# Walk-through: VH and VL replacements against a DUF4280 domain-containing protein

The target is a DUF4280 domain-containing protein from Amycolatopsis.

Target sequence: MAFPVTGNGSVECDHHGAVSLPAVSDGRLVVAGGKAVLFAGVLTQPYAKCAAPSPPGVCVTTLPSPPDSGRAARLTVGGAPVLLDSLTATSLPSATPVKVAAGQSVLTAS

Starting antibody Fv, VH and VL, each numbered sequentially along its own chain: VH: QVQLQESGPGLVKPSETLSLTCAVSGHSISRFDELGWIRQPPGRGLEWIGSINYKELPFTNPSLKSRATISVDTSKNQFSLKLNSVTAADTAVYYCAREHIRELDEYYWGQGTLVTVSS VL: DIQLTQSPSFLSASVGDRVTIICRASQGIYNLLAWYQQKPGKAPKLLIYAASNLKSGVPSRFSGSGSGTEFTLTISSLQPEDFATYYCQQDYSPYWTFGQGTKVEIK

Predicted complex (target, then binder):
Amino acid sequence: MAFPVTGNGSVECDHHGAVSLPAVSDGRLVVAGGKAVLFAGVLTQPYAKCAAPSPPGVCVTTLPSPPDSGRAARLTVGGAPVLLDSLTATSLPSATPVKVAAGQSVLTAS
Amino acid sequence: QVQLQESGPGLVKPSETLSLTCAVSGHSISRFDELGWIRQPPGRGLEWIGSINYKELPFTNPSLKSRATISVDTSKNQFSLKLNSVTAADTAVYYCAREHIRELDEYYWGQGTLVTVSS
Amino acid sequence: DIQLTQSPSFLSASVGDRVTIICRASQGIYNLLAWYQQKPGKAPKLLIYAASNLKSGVPSRFSGSGSGTEFTLTISSLQPEDFATYYCQQDYSPYWTFGQGTKVEIK
Repeated sequence: MAFPVTGNGSVECDHHGAVSLPAVSDGRLVVAGGKAVLFAGVLTQPYAKCAAPSPPGVCVTTLPSPPDSGRAARLTVGGAPVLLDSLTATSLPSATPVKVAAGQSVLTAS
Repeated sequence: QVQLQESGPGLVKPSETLSLTCAVSGHSISRFDELGWIRQPPGRGLEWIGSINYKELPFTNPSLKSRATISVDTSKNQFSLKLNSVTAADTAVYYCAREHIRELDEYYWGQGTLVTVSS
Repeated sequence: DIQLTQSPSFLSASVGDRVTIICRASQGIYNLLAWYQQKPGKAPKLLIYAASNLKSGVPSRFSGSGSGTEFTLTISSLQPEDFATYYCQQDYSPYWTFGQGTKVEIK
């Protein structure tokens, strides 16, 4: 059991960059005032304002390990799985840890 | 509701230092904020001066780096610009702005303040 | 250093026209580009974020597209209140780079 990530949470790289949650959320599910963030959208959304040196460059994708880490199995919005704060991932190209916060503690899912 | 308000002298003499402060209300400055200063000479385009993040790490337009200093005071919920050795070319409307890097649709500008550099 | 170049710098169009403004980045910035509208005497107003996402309250005649190095702002049916200067801005790096602006005049 883990907490769905909402727009009041965060997905951050190790370089002060952050995924723009409004760009990857869906307002058809709202938890504690925050729109649910979708798993697939986070994987390809770049980290805005990332200050990573070049090389290797700004963090632009998220690589879960294992590949379904943080993907809700039983909670979807329009058939798209919600992102869970159980996500274990690195951001690429730096291959540094991603930090995730759900932004709510009301709803759990698996 | 997040609001930003610039304050400072509207008239500055050549060779002096232009000092502006931006007061942020409706929101406490946090780790997701990028706090910036932008200016616009009359009839001209937007020129970014610099910005500062919550770690107090400044980023400055290279063309102004020797003259511009940006600082933040989280206890007062304010951030500031100092621009040294001004000339008439520094006459512009000065805007403070805040971008929330987690929520790129949360981007707020102050109303702008005209600063005239004249003897 | 990322530079943004807008085209055209100036255009004149009639009410009802489809207007297209292009922003080109000097390097790939993925979808991390915003579009702003500025009317005389006012601060810029955000229209589009992350290349294609319409900010709440912005009329649906505005749309954005593109990724990488080329981005487009489209006004599907120009209205009299759309007289303004439009700017692109990148969110890829901590440096706030703006395009030079596109002034749109209504005939």

Every structure and every effect on binding described here is computed by a prediction model; none has been measured in a laboratory.

## p.Arg31Ser in VH

p.Arg31Ser in the binder's VH is predicted to leave binding to the target as is, so the reference stays unchanged. In CDR-H1, Arg31 forms a salt bridge with target Glu12. Ser31 makes no lasting contact, and VL Ser93 also loses its backbone hydrogen bond to target Lys49. The charge pair may add little overall, perhaps because water can satisfy both charges when they are apart.

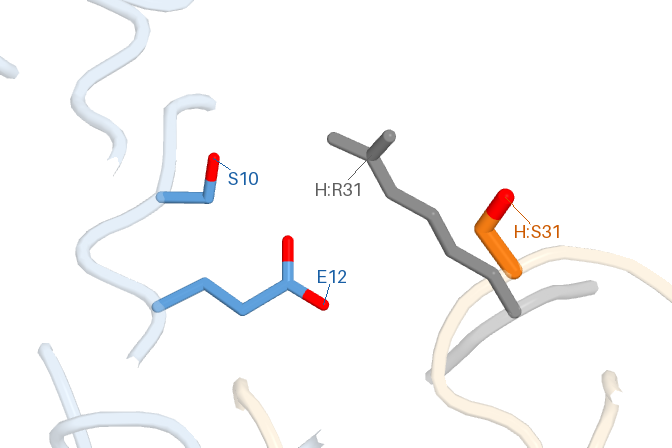
Close-up of p.Arg31Ser in VH, with the old side chain in gray, the new one in orange and target residues Ser10 and Glu12 in blue. The close-ups each come from a single predicted structure, whose polar contacts are dashed; only those that persist from model to model count as bonds in the text.

## p.Arg102Tyr in VH

The p.Arg102Tyr mutant's predicted binding to the target falls far below that of the reference, which is kept. In CDR-H3, the Arg102 side chain hydrogen-bonds to the backbone of target Asn8 and Gly9 and lies against Asn8, Gly9, Ser10 and Leu21. Its own backbone also pairs with that of Leu21. With Tyr102 the model finds no reliable placement, so there are no new contacts to compare. Tyrosine's lack of a positive charge is a likely handicap.

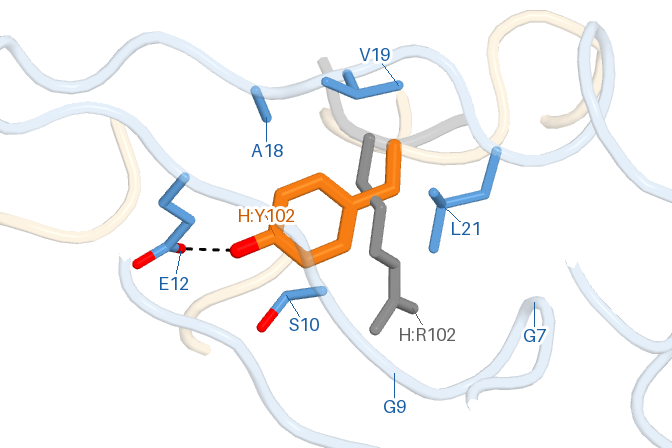
Close-up of p.Arg102Tyr in VH, with target residues Gly7, Gly9, Ser10, Glu12, Ala18, Val19 and Leu21.

## p.Tyr30Ile in VL

If the binder's VL carries p.Tyr30Ile, it is predicted to bind the target much less strongly, and the reference stands. Tyr30, in CDR-L1, rests against target Pro46 and Val60. The model cannot place the mutant with confidence, so the fate of those contacts is unknown. One possible reason is reach: isoleucine is shorter than tyrosine.

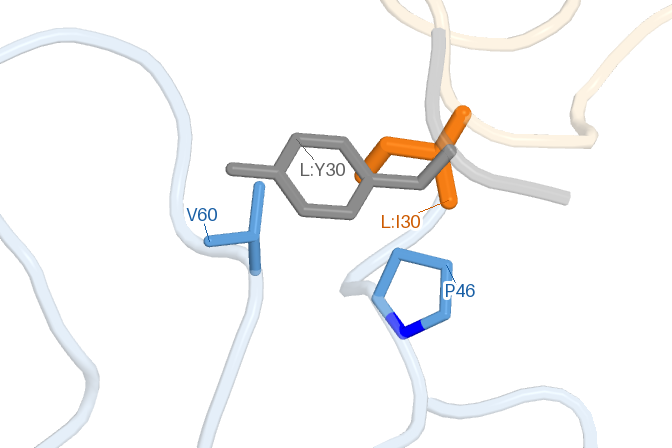
Close-up of p.Tyr30Ile in VL, with target residues Pro46 and Val60.

## p.Glu103Arg in VH

p.Glu103Arg in the binder's VH is predicted to strengthen binding to the target, and this mutant becomes the new reference. Glu103, in CDR-H3, only lies against target Pro22. Arg103 keeps that contact and adds a side-chain hydrogen bond to the backbone of Gly7. Nearby, VH Arg102 also bonds to the Gly7 backbone but gives up its contacts with Asn8 and Leu21, while the backbone of VH Leu104 bonds to Ser20. Removing a negative charge from this spot may be what helps.

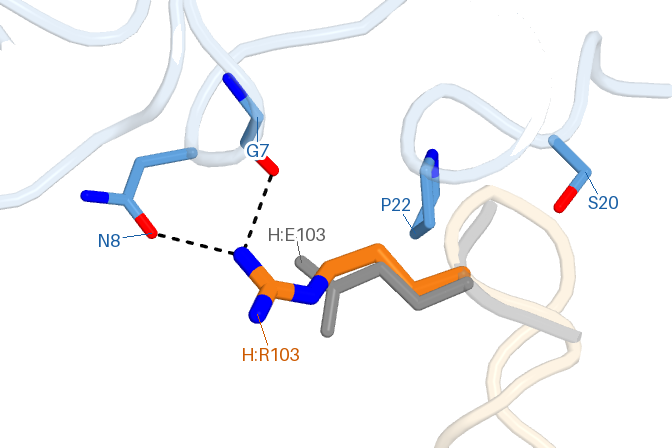
Close-up of p.Glu103Arg in VH, with target residues Gly7, Asn8, Ser20 and Pro22.

## p.Asn53Asp in VH

The p.Asn53Asp mutant is predicted to outperform the reference in binding to the target, and takes its place. Residue 53, in CDR-H2, touches target His16 both before and after. Around it, VH Phe59 now also meets His16, and VL Tyr92 gains a backbone pairing with Lys49. Against that, VH Phe32 leaves Ser10, and the Arg102 side chain loses its bonds to the backbone of Gly7 and Gly9. Aspartate's negative charge may suit histidine, which can carry a positive one.

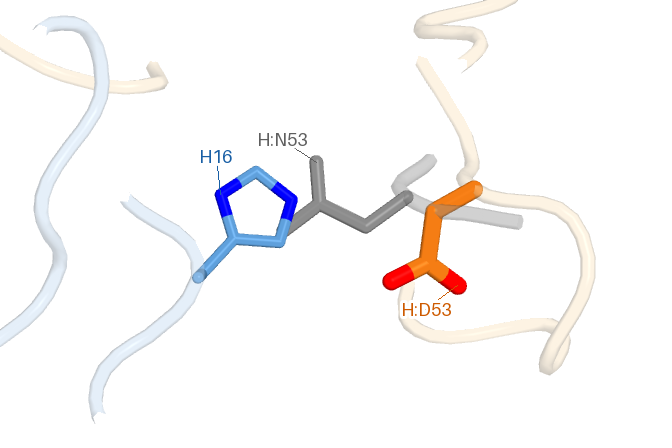
Close-up of p.Asn53Asp in VH, with target residue His16.

## p.Tyr30Asn in VL

With p.Tyr30Asn in its VL, the binder is predicted to bind the target less strongly, so the reference is retained. In CDR-L1, Tyr30 covers target Pro46 and Val60; Asn30 reaches only Pro46. VL Pro94 picks up a contact with Cys50, which evidently does not compensate. The shorter side chain probably leaves part of this patch uncovered.

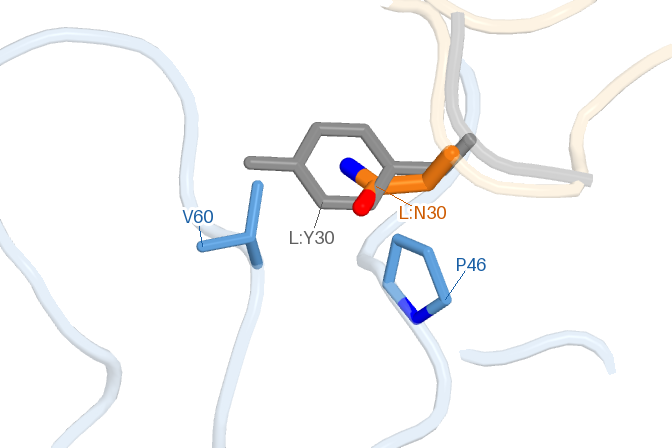
Close-up of p.Tyr30Asn in VL, with target residues Pro46 and Val60.

## p.Arg103Glu in VH

p.Arg103Glu in the binder's VH, which restores the starting residue, is predicted to weaken binding to the target severely. The reference keeps Arg103. That CDR-H3 side chain hydrogen-bonds to the Gly7 backbone and to Asn8, and touches Pro22; Glu103 retains only Pro22. VH Arg102 regains bonds to the backbone of Asn8 and Gly9, but VH Leu104 loses its backbone bond to Ser20. The returning negative charge is a plausible culprit.

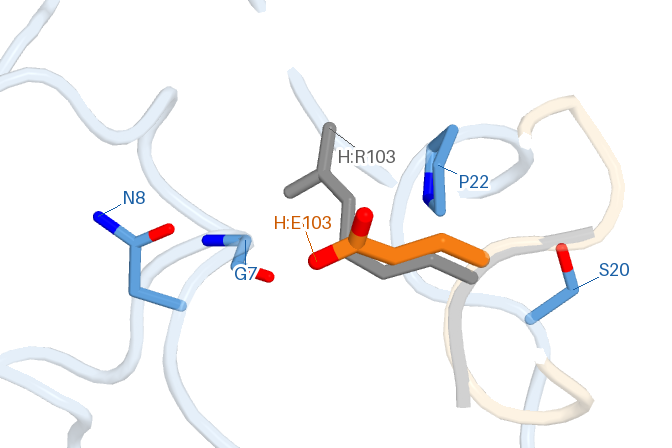
Close-up of p.Arg103Glu in VH, with target residues Gly7, Asn8, Ser20 and Pro22.

## p.Ile101Leu in VH

The p.Ile101Leu mutant's predicted binding to the target roughly matches that of the reference, which does not change. In CDR-H3, Ile101 merely grazes target His16 and Ala18, whereas Leu101 sits more firmly against His16 and Lys49. The two side chains are equal in size and similarly nonpolar, which may be why so little is gained.

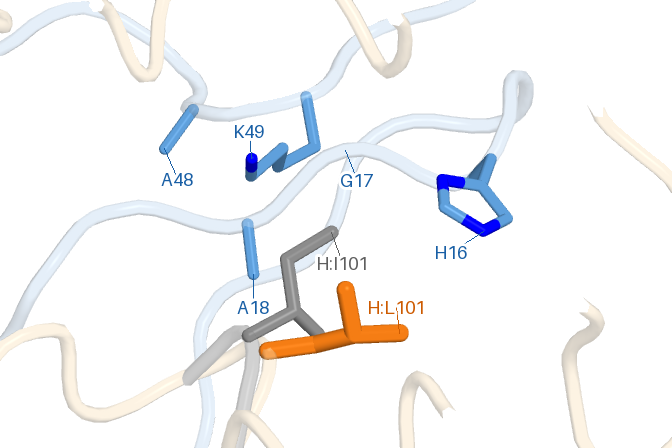
Close-up of p.Ile101Leu in VH, with target residues His16, Gly17, Ala18, Ala48 and Lys49.

## p.Asp105Glu in VH

If p.Asp105Glu is introduced into the binder's VH, the expected result is weaker binding to the target, and the reference is kept. Both residues, in CDR-H3, lie against target Pro22 and carry the same charge. What disappears is the backbone hydrogen bond from neighboring VH Leu104 to Ser20. Glutamate's extra length may disturb the loop.

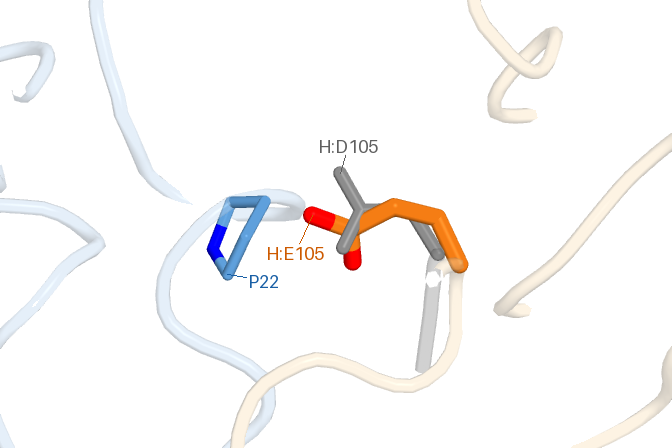
Close-up of p.Asp105Glu in VH, with target residue Pro22.

## p.Tyr30Ile in VL, on the current reference

p.Tyr30Ile in the binder's VL, now combined with Arg103 and Asp53 in VH, is predicted to weaken binding to the target by a wide margin. The reference keeps Tyr30. This time the mutant can be placed, and Ile30 still touches both Pro46 and Val60. The losses lie elsewhere: the VH Leu104 backbone bond to Ser20 and the VL Asn31 bond to Gln45. Isoleucine's shorter reach may matter, but the contacts do not fully explain so large a drop.

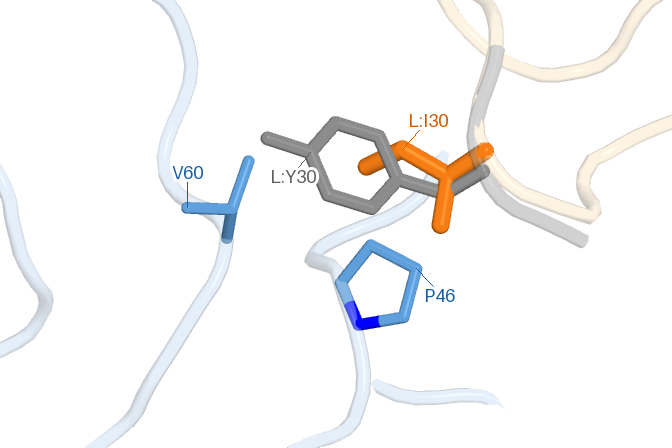
Close-up of p.Tyr30Ile in VL on the current reference, with target residues Pro46 and Val60.

## p.Gln90Asp in VL

The p.Gln90Asp mutant is predicted to underperform the reference in binding to the target, so it is not carried forward. Residue 90, in CDR-L3, sits at the fringe of target Lys49 and makes only slight contact with it before and after. An acid near a lysine might look attractive, yet no salt bridge appears, and the contacts do not explain the loss.

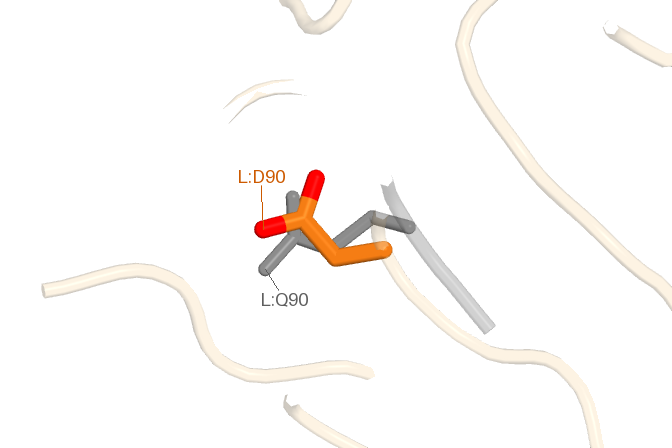
Close-up of p.Gln90Asp in VL, where no target residue is close enough to be drawn.

## p.Phe59Tyr in VH

Given p.Phe59Tyr in its VH, the binder is predicted to bind the target less strongly, and the reference holds. Phe59, in CDR-H2, rests against target His16. Tyr59 leaves it and just brushes Ala51, while VL Tyr92 loses its backbone pairing with Lys49. The added hydroxyl makes the ring larger and more polar, which may not suit this spot.

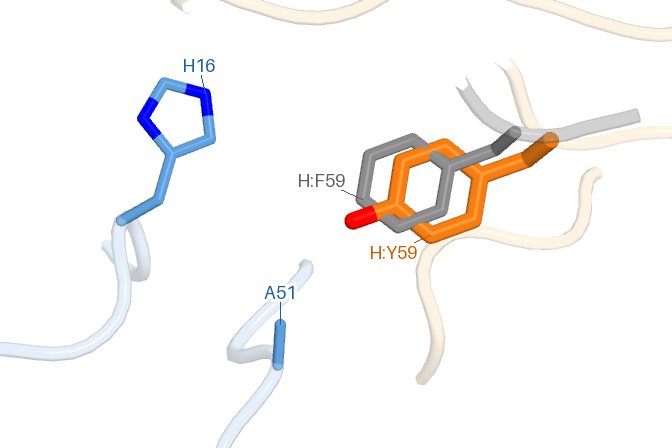
Close-up of p.Phe59Tyr in VH, with target residues His16 and Ala51.

## p.Leu104Phe in VH

p.Leu104Phe in the binder's VH is predicted to strengthen binding to the target, making this mutant the new reference. In CDR-H3, Leu104 touches Ser20 and Ala48 and bonds to Ser20 through its backbone. Phe104 covers Ala18, Ser20, Ala48 and Lys49, while the backbone bond to Ser20 now comes from VH Arg103. VL Trp96 also meets Lys49. The larger aromatic side chain probably helps by covering more surface.

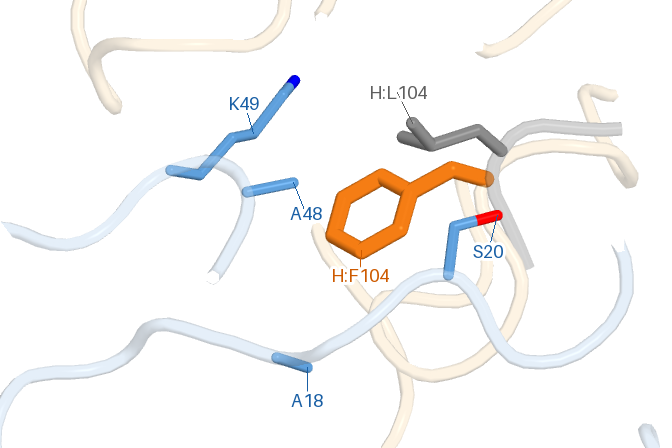
Close-up of p.Leu104Phe in VH, with target residues Ala18, Ser20, Ala48 and Lys49.

## p.Arg102Gln in VH

The p.Arg102Gln mutant's binding to the target is predicted to fall short of the reference, which remains. Arg102 now hydrogen-bonds to target Ser10 and forms a salt bridge with Glu12. Gln102 stays against Ser10 and bonds to the Gly9 backbone, but loses the salt bridge; VL Trp96 also leaves Lys49. Glutamine is polar but uncharged, so the missing positive charge is a likely reason.

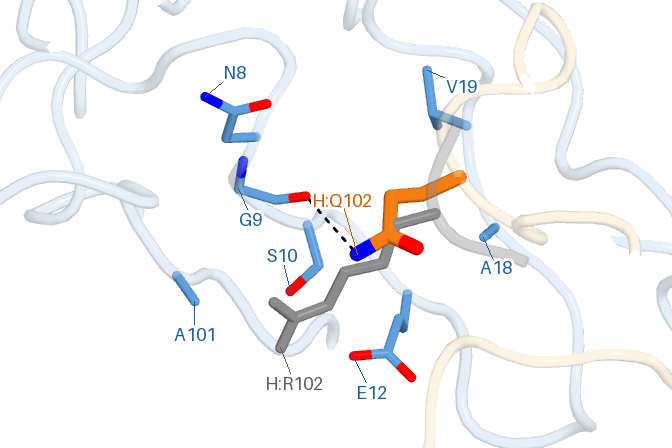
Close-up of p.Arg102Gln in VH, with target residues Asn8, Gly9, Ser10, Glu12, Ala18, Val19 and Ala101.

## p.Asn31Gly in VL

If the binder's VL is altered by p.Asn31Gly, it is predicted to bind the target far less strongly, and the reference is kept. In CDR-L1, Asn31 hydrogen-bonds to target Gln45. Gly31 has no side chain to do so and makes no lasting contact. VL Tyr49 also leaves Ala23, and VL Trp96 leaves Lys49. Losing the polar side chain probably contributes.

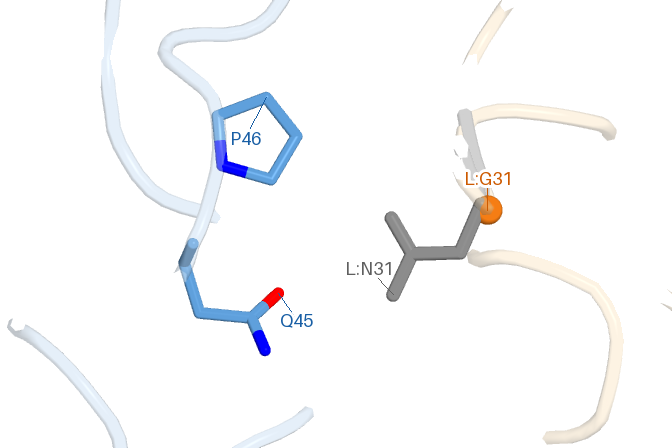
Close-up of p.Asn31Gly in VL, with target residues Gln45 and Pro46.

## p.Tyr30Lys in VL

p.Tyr30Lys in the binder's VL is predicted to leave binding to the target about as it was, so the reference retains Tyr30. Lys30 touches the same two target residues, Pro46 and Val60. Lysine's long, largely nonpolar chain may stand in for the tyrosine ring here.

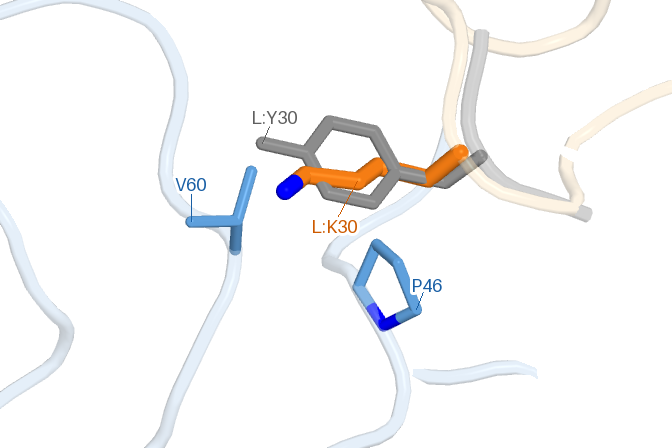
Close-up of p.Tyr30Lys in VL, with target residues Pro46 and Val60.

## p.Arg103Gly in VH

The p.Arg103Gly mutant's predicted binding to the target is about level with the reference, which is unchanged. Arg103 bonds to Gly7, Asn8 and Ser20 and touches Pro22; Gly103 only skims Pro22. VH Glu34 gains a salt bridge with Lys49, while VL Asp91 loses one and VH Phe104 leaves that lysine. Glycine brings no negative charge, which may be why it is tolerated.

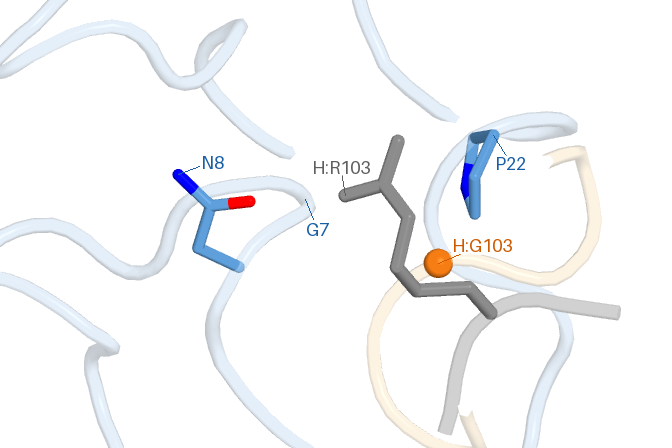
Close-up of p.Arg103Gly in VH, with target residues Gly7, Asn8 and Pro22.

## The best design

The best design carries three VH replacements, p.Glu103Arg, p.Asn53Asp and p.Leu104Phe, and is predicted to bind far better than the starting Fv.

Best design, VH and VL: VH: QVQLQESGPGLVKPSETLSLTCAVSGHSISRFDELGWIRQPPGRGLEWIGSIDYKELPFTNPSLKSRATISVDTSKNQFSLKLNSVTAADTAVYYCAREHIRRFDEYYWGQGTLVTVSS VL: DIQLTQSPSFLSASVGDRVTIICRASQGIYNLLAWYQQKPGKAPKLLIYAASNLKSGVPSRFSGSGSGTEFTLTISSLQPEDFATYYCQQDYSPYWTFGQGTKVEIK

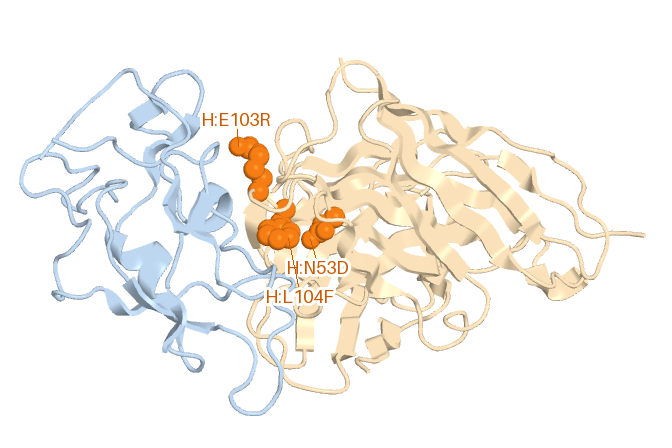
The whole final complex, with the target in pale blue, the binder in pale orange and the side chains that differ from the start as orange spheres.

## What this target wants from a binder

The predictions favor a CDR-H3 built around three neighbors. VH position 102 wants arginine, near target Ser10 and Glu12; neither tyrosine nor glutamine replaces it. Position 103 should avoid glutamate. Arginine serves well there, but glycine matches it in the later background, so arginine's hydrogen bonds seem dispensable. Position 104 favors a large aromatic side chain over Ala18, Ser20, Ala48 and Lys49. Next to them, aspartate is preferred to glutamate at 105.

In CDR-H2, aspartate at 53 and an unmodified phenylalanine at 59 suit the area around His16. In VL, position 30 needs a long side chain across Pro46 and Val60: tyrosine or lysine, not asparagine or isoleucine. Position 31 needs a side chain, with asparagine bonding to Gln45, and glycine is best avoided.

Lys49 is met by acids at VH Glu99 and VL Asp91, though neither was varied. An extra acid at VL position 90 is disfavored, for unclear reasons. VH positions 31 and 101 look more permissive, since serine and leucine respectively change little.